# Side-chain replacements in a minibinder against a DsrE family protein

This site poses a problem of mixed chemistry: exposed aromatic rings lie among acidic and basic side chains, and a binder that covers them also displaces water from their polar neighbours. The target is a DsrE family protein from an unclassified Salinisphaera, possibly a single domain of it, and the binder is a helical miniprotein of 64 residues.

Target sequence: MKAIPVHPTRRRLLGGLLPAGLLLGAGGVAAAADSRAGVVYHLSDSARATGAIRNLENHRAADDGIEIAVVALAGGVDFLRSGAKDDNGNDYSALVEALSFKDIRFLACGNTLEALDIDPADLHFGVEVVASGVAEIARLQNERGFAYIRP

Starting binder: EEPRELSDEERRELIRLMRAFYREQKRRYGDDISDDVEDLFSGFRNWLRERGLDRFLFSKRLQQ

Structure prediction before any mutation:
């Protein structure tokens, strides 16, 4: 097991790691900044959650820069609830939380949560709520040009 | 000490901080970063403490 090397003594050289090139990009490329590639995974059935997680892991490993959102709605929200387990009895929490650290957004449909009487505080750490899952998928595709995957 | 519930705004900020932490660790340590979620949370708690963001440390997930 590898521990995260979090040293109590921080080196002062952290400021020297910032590339000077970031300043050069600010003035000339504003239009391109909003065109970053993205993908939205539409999850409507938590029976598909284990396979979706494998897809997400493989996708992040293959492309570190792409924006990845998972929109869960209807029966797709169940695996995001605290205490949810996969078919082998493993908690989904570890998998979802690790992927959230890796810049994968898990977005739960607020209308679904309300309909199922699920308190957002009882979702895994890192899960965010959107008002309507289908509206968010449409917004990401129409306004951000996201690719669409249904795992 | 009892865990504190985060507001929606605080949850969003904490999620953004998680991503900033991981990005910084990846820049510093590359592929040597642990994939174990509890190691990640342990490092994240220390990272927050170093930055004076102690208000998040009493949240339900981070108190453990």
């Amino acid at each position: 097991m590898k521990a995260i090397p979090v040293h109590p003594t921080r080196r002062r050289l952290l400021g020297g790691l910032l590339p000077a090139g970031l300043l050069l990009g600010a003035g000339g490329v504003a239009a391109a900044a909003d065109s970053r590639a993205g993908v939205v995974y539409h999850l409507s059935d938590s029976a598909r959650a284990t396979g979706a997680i494998r897809n997400l892991e493989n996708h992040r490993a293959a492309d570190d820069g792409i924006e990845i959102a998972v929109v869960a709605l209807a029966g797709g929200v169940d695996f995001l609830r605290s205490g949810a387990k996969d078919d082998n009895g493993n908690d989904y929490s570890a998998l979802v939380e690790a992927l959230s650290f890796k810049d994968i957004r898990f977005l739960a449909c607020g209308n679904t949560l309300e309909a199922l009487d699920i308190d957002p505080a009882d979702l895994h750490f890192g899960v965010e709520v959107v008002a309507s899952g289908v509206a968010e998928i449409a917004r990401l595709q129409n306004e951000r040009g996201f690719a669409y995957i249904r795992p | 000490e009892e865990p504190r519930e985060l507001s929606d705004e605080e949850r969003r900020e904490l999620i953004r901080l998680m991503r900033a932490f991981y990005r910084e660790q990846k820049r510093r340590y590359g592929d040597d970063i642990s994939d174990d979620v509890e190691d990640l949370f342990s490092g994240f708690r220390n990272w927050l403490r170093e930055r004076g963001l102690d208000r998040f440390l009493f949240s339900k997930r981070l108190q453990q």

All structures and outcomes here are computed predictions, with nothing measured. Each mutant is built on the running best, initially the starting binder, and compared with it.

## 1. R11V

Computed for R11V: much weaker binding to the target. Binder R11, in helix 1, donates a hydrogen bond to the backbone of target V127. Valine has neither the reach nor a side-chain donor, which may explain the loss, although the mutant cannot be placed reliably on the target. R11 stays.

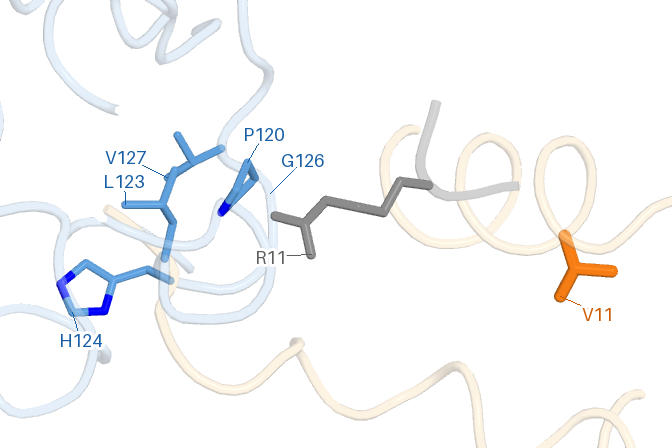
R11V laid onto the earlier design's pose, with the old side chain gray, the new one orange, and target P120, L123, H124, G126 and V127 blue. In every panel, a dashed line is a polar contact in that particular model; the text counts only contacts that most of the models share.

## 2. L40Y

Variant L40Y is predicted to behave as a severely compromised binder. Binder L40, in helix 2, rests against target F101. The tyrosine mutant has no dependable binding geometry, so its contacts are unknown; the larger ring may not fit the space leucine fills. L40 stays.

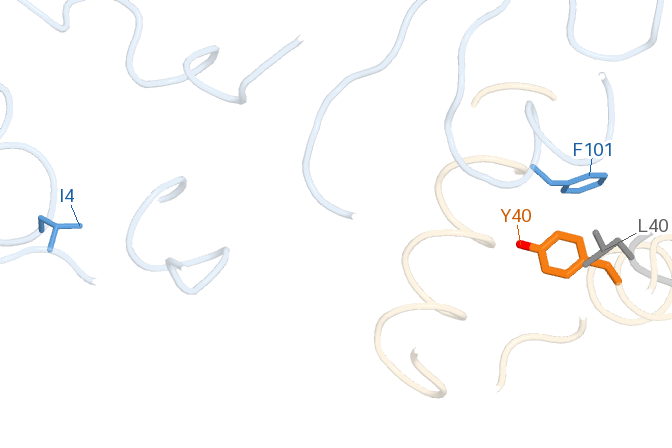
L40Y with target I4 and F101.

## 3. D8L, M18Q and Y29H

For D8L, M18Q and Y29H together, the predicted effect on binding is favorable. All three lie in helix 1. Binder Q18 keeps methionine's packing against target S100, F101 and F125, and its amide adds a hydrogen bond to S100. Binder L8 grazes target P120, where aspartate had no lasting contact, while position 29 stays off the target. Binder D31 also comes near the like-charged target D64.

The hydrogen bond is a plausible contributor, but no replacement is tested alone. All three carry forward.

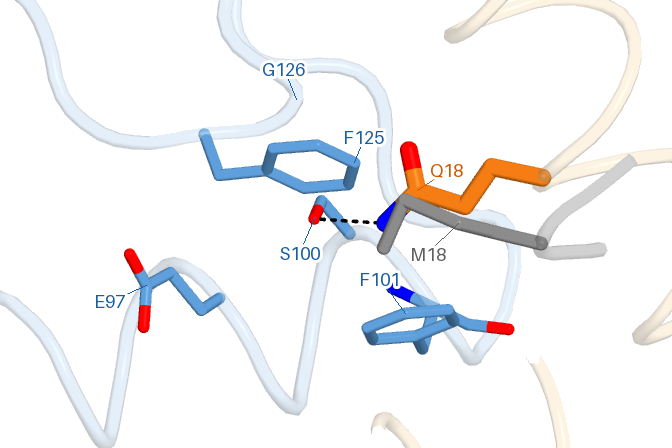
M18Q with target E97, S100, F101, F125 and G126.

## 4. F41E

F41E, applied to this binder, is expected to yield looser binding. In helix 2, F41 spans target E97, F101 and F125. Glutamate reaches only F101, and binder R61 stops packing against target E97. A small acid probably covers this broad patch poorly, especially with another acid at its edge. F41 is retained.

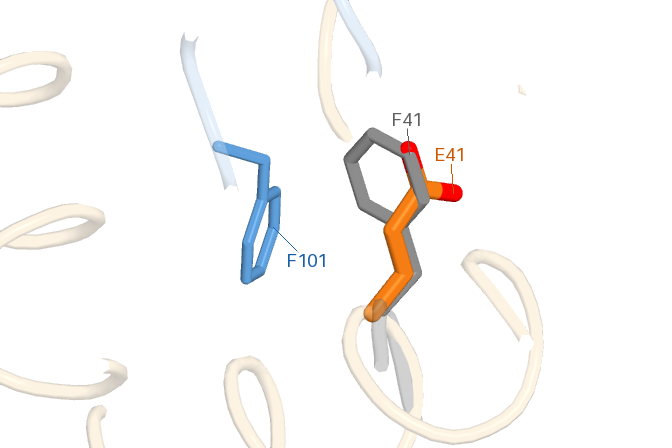
F41E with target F101, the old binder laid onto the new pose.

## 5. L40I

The L40I replacement compromises predicted affinity for the target. Both isomers pack from helix 2 against target A98 and F101. Elsewhere, binder R11 loses a hydrogen bond to the backbone of target H124, while binder Y22 and K26 gain contacts with target D64 and binder D31 leaves its vicinity.

These mixed changes do not clearly explain the result. Taken with L40Y, it suggests that leucine's particular shape matters, and L40 stays.

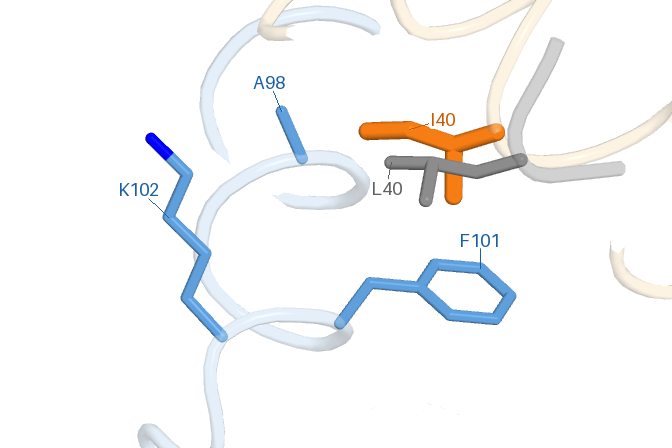
L40I with target A98, F101 and K102.

## 6. S34P

Computed for S34P: tighter binding to the target. Binder S34, in the loop between helices 1 and 2, makes a backbone hydrogen bond to target K102, which proline only brushes. Binder R61 loses its packing against target E97, and binder E5 approaches the like-charged target D119.

The contacts do not account for the gain. Proline restricts the backbone and may hold the loop in a useful shape. P34 joins the running best.

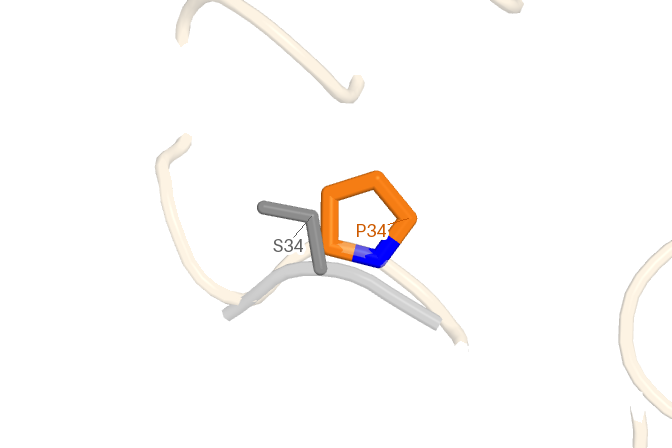
S34P, with no target residue near enough to draw.

## 7. D35R

Variant D35R is modelled as a badly compromised binder. Loop residue D35 forms a salt bridge with target K102. Arginine puts a positive charge beside that lysine, and binder L40 loses contact with target A98. Turning attraction into repulsion is the likely cost, and D35 stays.

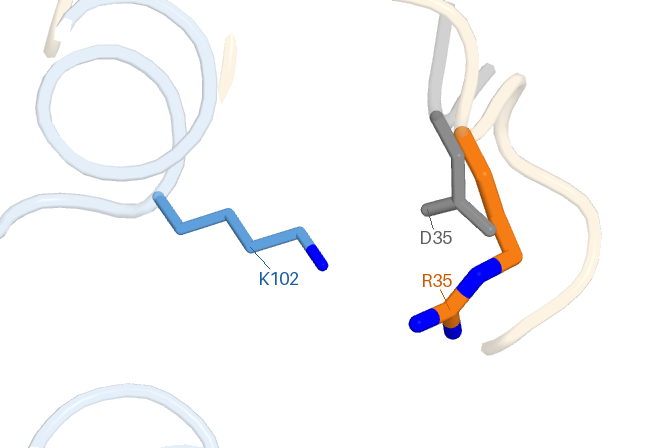
D35R with target K102.

## 8. Y22E

For Y22E, the predicted effect on binding is strongly unfavorable. From helix 1, Y22 lies across target F101, K102 and D103. Glutamate packs only against F101 and brings its charge near the acidic D103. Binder Q18 and L40 lose packing against target S100 and A98, respectively, while binder R19 leaves target R105 and bonds to the backbone of target S100.

Reduced coverage and charge repulsion probably both contribute. Y22 is kept.

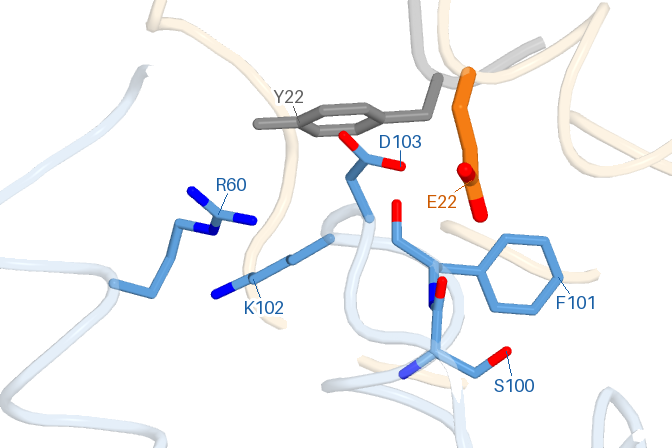
Y22E with target R60, S100, F101, K102 and D103.

## 9. L62R

L62R, applied to the running best, yields a looser binder in the prediction. L62, in the binder's C-terminal tail, leans on target F125, whereas arginine finds no steady partner. The binder shifts: its L8 meets target A121, and its R11 trades the backbone of target V127 for those of A121 and L123. The hydrogen bond from binder Q18 to target S100 also disappears.

Leucine's nonpolar contact may therefore help set the whole binder's position. L62 stays.

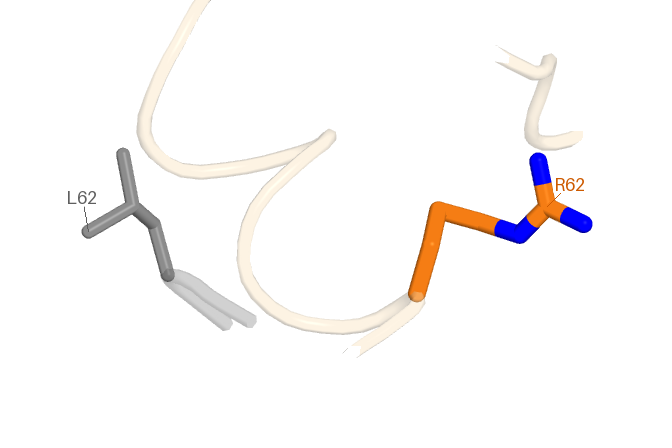
L62R, the old binder laid onto the new pose, with no target residue near enough to draw.

## 10. R19E, Y22K and L62E

The R19E, Y22K and L62E replacements severely compromise predicted affinity. Beforehand, R19 in helix 1 sits near the like-charged target R105, binder Y22 covers target F101, K102 and D103, and binder L62 touches target F125. No trustworthy complex emerges for the mutant.

An acid near target R105 looks reasonable in isolation, but putting charges in place of two packing residues may outweigh any benefit. The effects cannot be separated, and none of the replacements is kept.

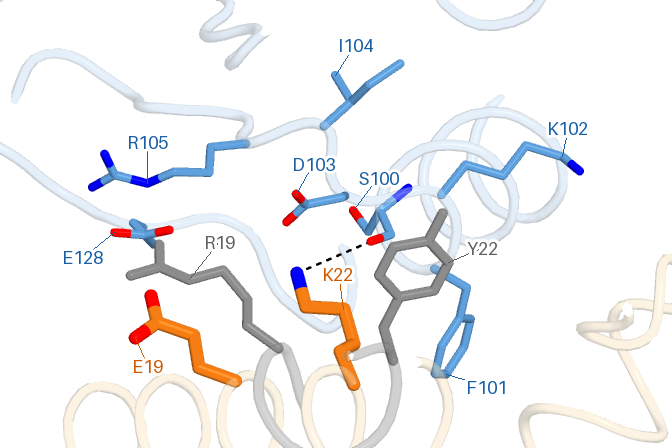
Y22K and R19E with target S100, F101, K102, D103, I104, R105 and E128.

## 11. E5T, G43L, E50R and D54S

Computed for E5T, G43L, E50R and D54S: tighter binding to the target. E5, near the binder's N terminus, touches target A121 and lies close to the acidic target D119; threonine does neither. Binder positions 43 and 50 in helix 2 and 54 in helix 3 have no steady target contact before or after. Binder L8 gains packing against target V129, and binder R61 regains it against target E97.

Relief of repulsion could help, as could exchanging a helical glycine for a better helix former, but neither is isolated. All four carry forward.

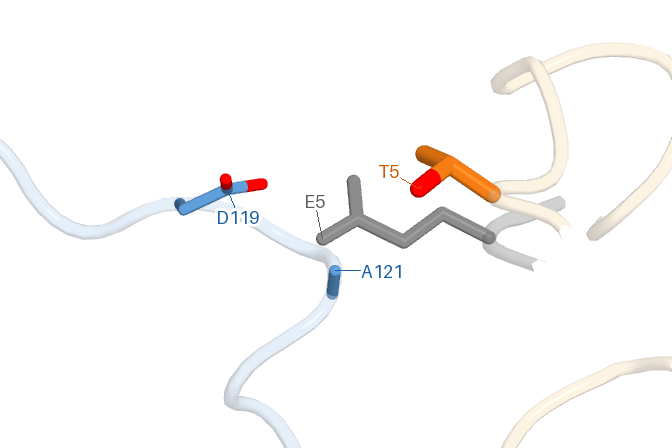
E5T with target D119 and A121.

## 12. E1Q, R16A and S42A

The mutant with E1Q, R16A and S42A is predicted to bind about as well as the running best. These positions, at the N terminus and in helices 1 and 2, make no lasting target contact with either side chain, which probably explains the tolerance. The running best is unchanged.

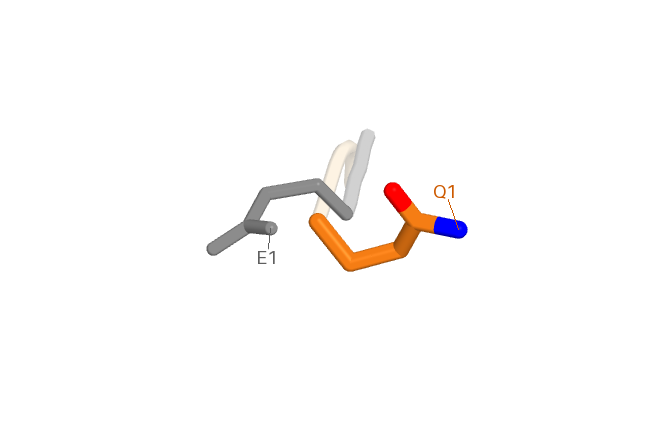
E1Q, with no target residue close enough to show.

## 13. L40I, K60M and L62V

For L40I, K60M and L62V together, the computed effect on binding is strongly unfavorable. Binder I40 touches target A98 as well as F101. In the tail, M60 exchanges lysine's salt bridge with target D122 for packing against target F125, a ring that binder R61 and the shorter V62 no longer contact. Binder R19 also loses its salt bridge with target E128.

L40I alone is unfavorable in an earlier background, and the tail replacements may add to that cost. None is kept.

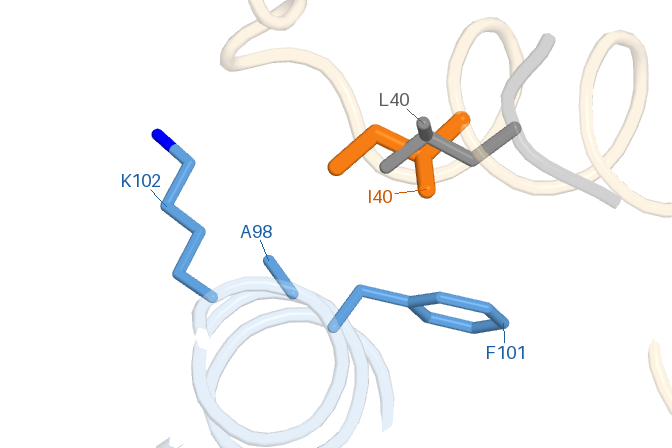
L40I beside target A98, F101 and K102.

## 14. E1D, L8Q, Q18R and K60R

E1D, L8Q, Q18R and K60R, applied together, are expected to yield a far looser binder. Position 1 stays off the target. Binder Q8 only skims target P120 and V129, where leucine packed. Binder R18 keeps glutamine's packing but lacks its hydrogen bond to target S100, and binder R60 merely brushes target A121 and D122, losing lysine's salt bridge. Binder F44 and L62 also come away from target F125.

Several losses probably add up, so no single replacement can be blamed. The running best stands.

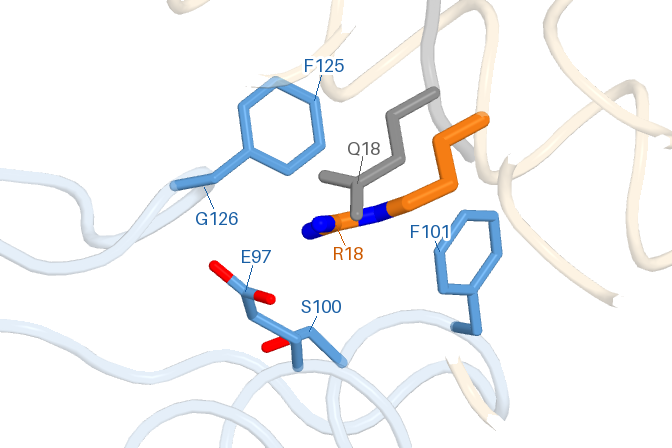
Q18R with target E97, S100, F101, F125 and G126.

## 15. R28E, L53A and S59A

The R28E, L53A and S59A replacements leave predicted affinity about the same. They lie in helix 1, helix 3 and the tail, and neither old nor new side chains steadily engage the target. That may be why even a charge reversal is tolerated. They are not carried forward.

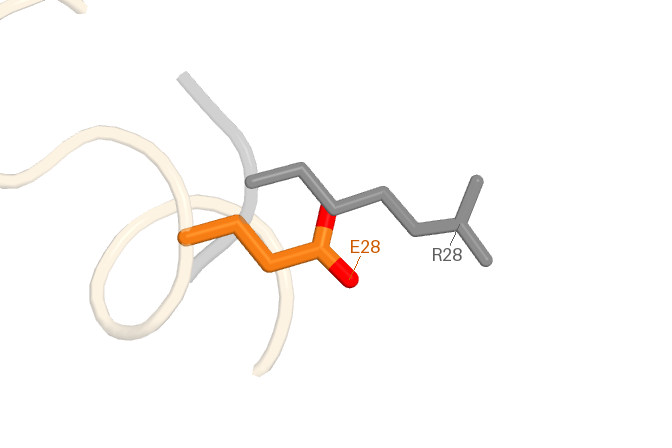
R28E, with no target residue within drawing range.

## 16. S42A, F58S and S59A

Computed for S42A, F58S and S59A: essentially unaltered binding. These positions in helix 2, helix 3 and the tail have no persistent target contact in either design. Unlike binder F41, binder F58 appears dispensable for the modelled interface. The running best remains as it is.

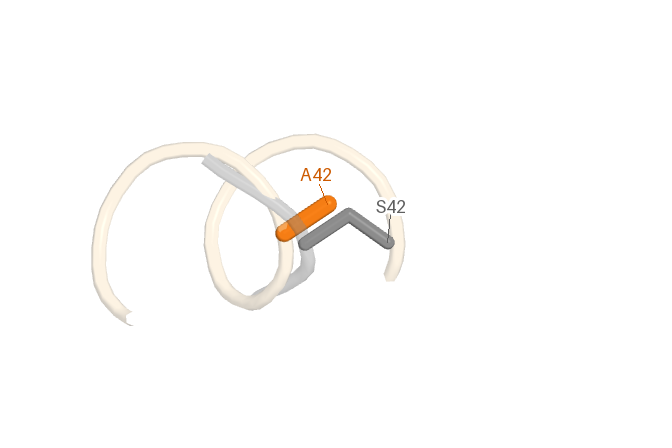
S42A, with no target residue near enough to show.

## The final design

The best design overall is mutant 11, which carries E5T, D8L, M18Q, Y29H, S34P, G43L, E50R and D54S. Its predicted binding is far better than that of the starting binder, and its interface is modelled with confidence.

Final sequence: EEPRTLSLEERRELIRLQRAFYREQKRRHGDDIPDDVEDLFSLFRNWLRRRGLSRFLFSKRLQQ

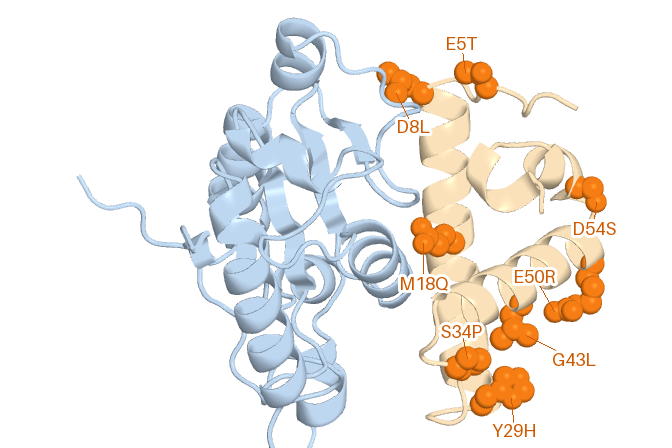
The whole final complex, with the target pale blue, the binder pale orange, and side chains that differ from the start as orange spheres.

## What this target wants from a binder

The predictions favor nonpolar and aromatic cover over target F101 and F125. Binder F21, Y22 and L40 meet the first ring, L14 and L62 meet the second, and F41 and F44 span both. Among the side chains tried, aromatics fare best at binder positions 22 and 41, and leucine at 40 and 62.

Around this patch, the predictions favor matched polar groups: a long donor at binder position 11 for the backbone of target P120, H124 and V127, and an acid at binder position 35 for target K102. The best design also pairs binder R19, K60 and R61 with target E128, D122 and E97, respectively, though these salt bridges are not tested alone. Proline is favored at loop position 34. Glutamine at 18, leucine at 8 and a neutral residue at 5 have support only from combined replacements.

The predictions argue against charges at binder positions 22, 41 and 62, a positive residue facing target K102, a short nonpolar side chain at 11, and tyrosine or even isoleucine in place of binder L40.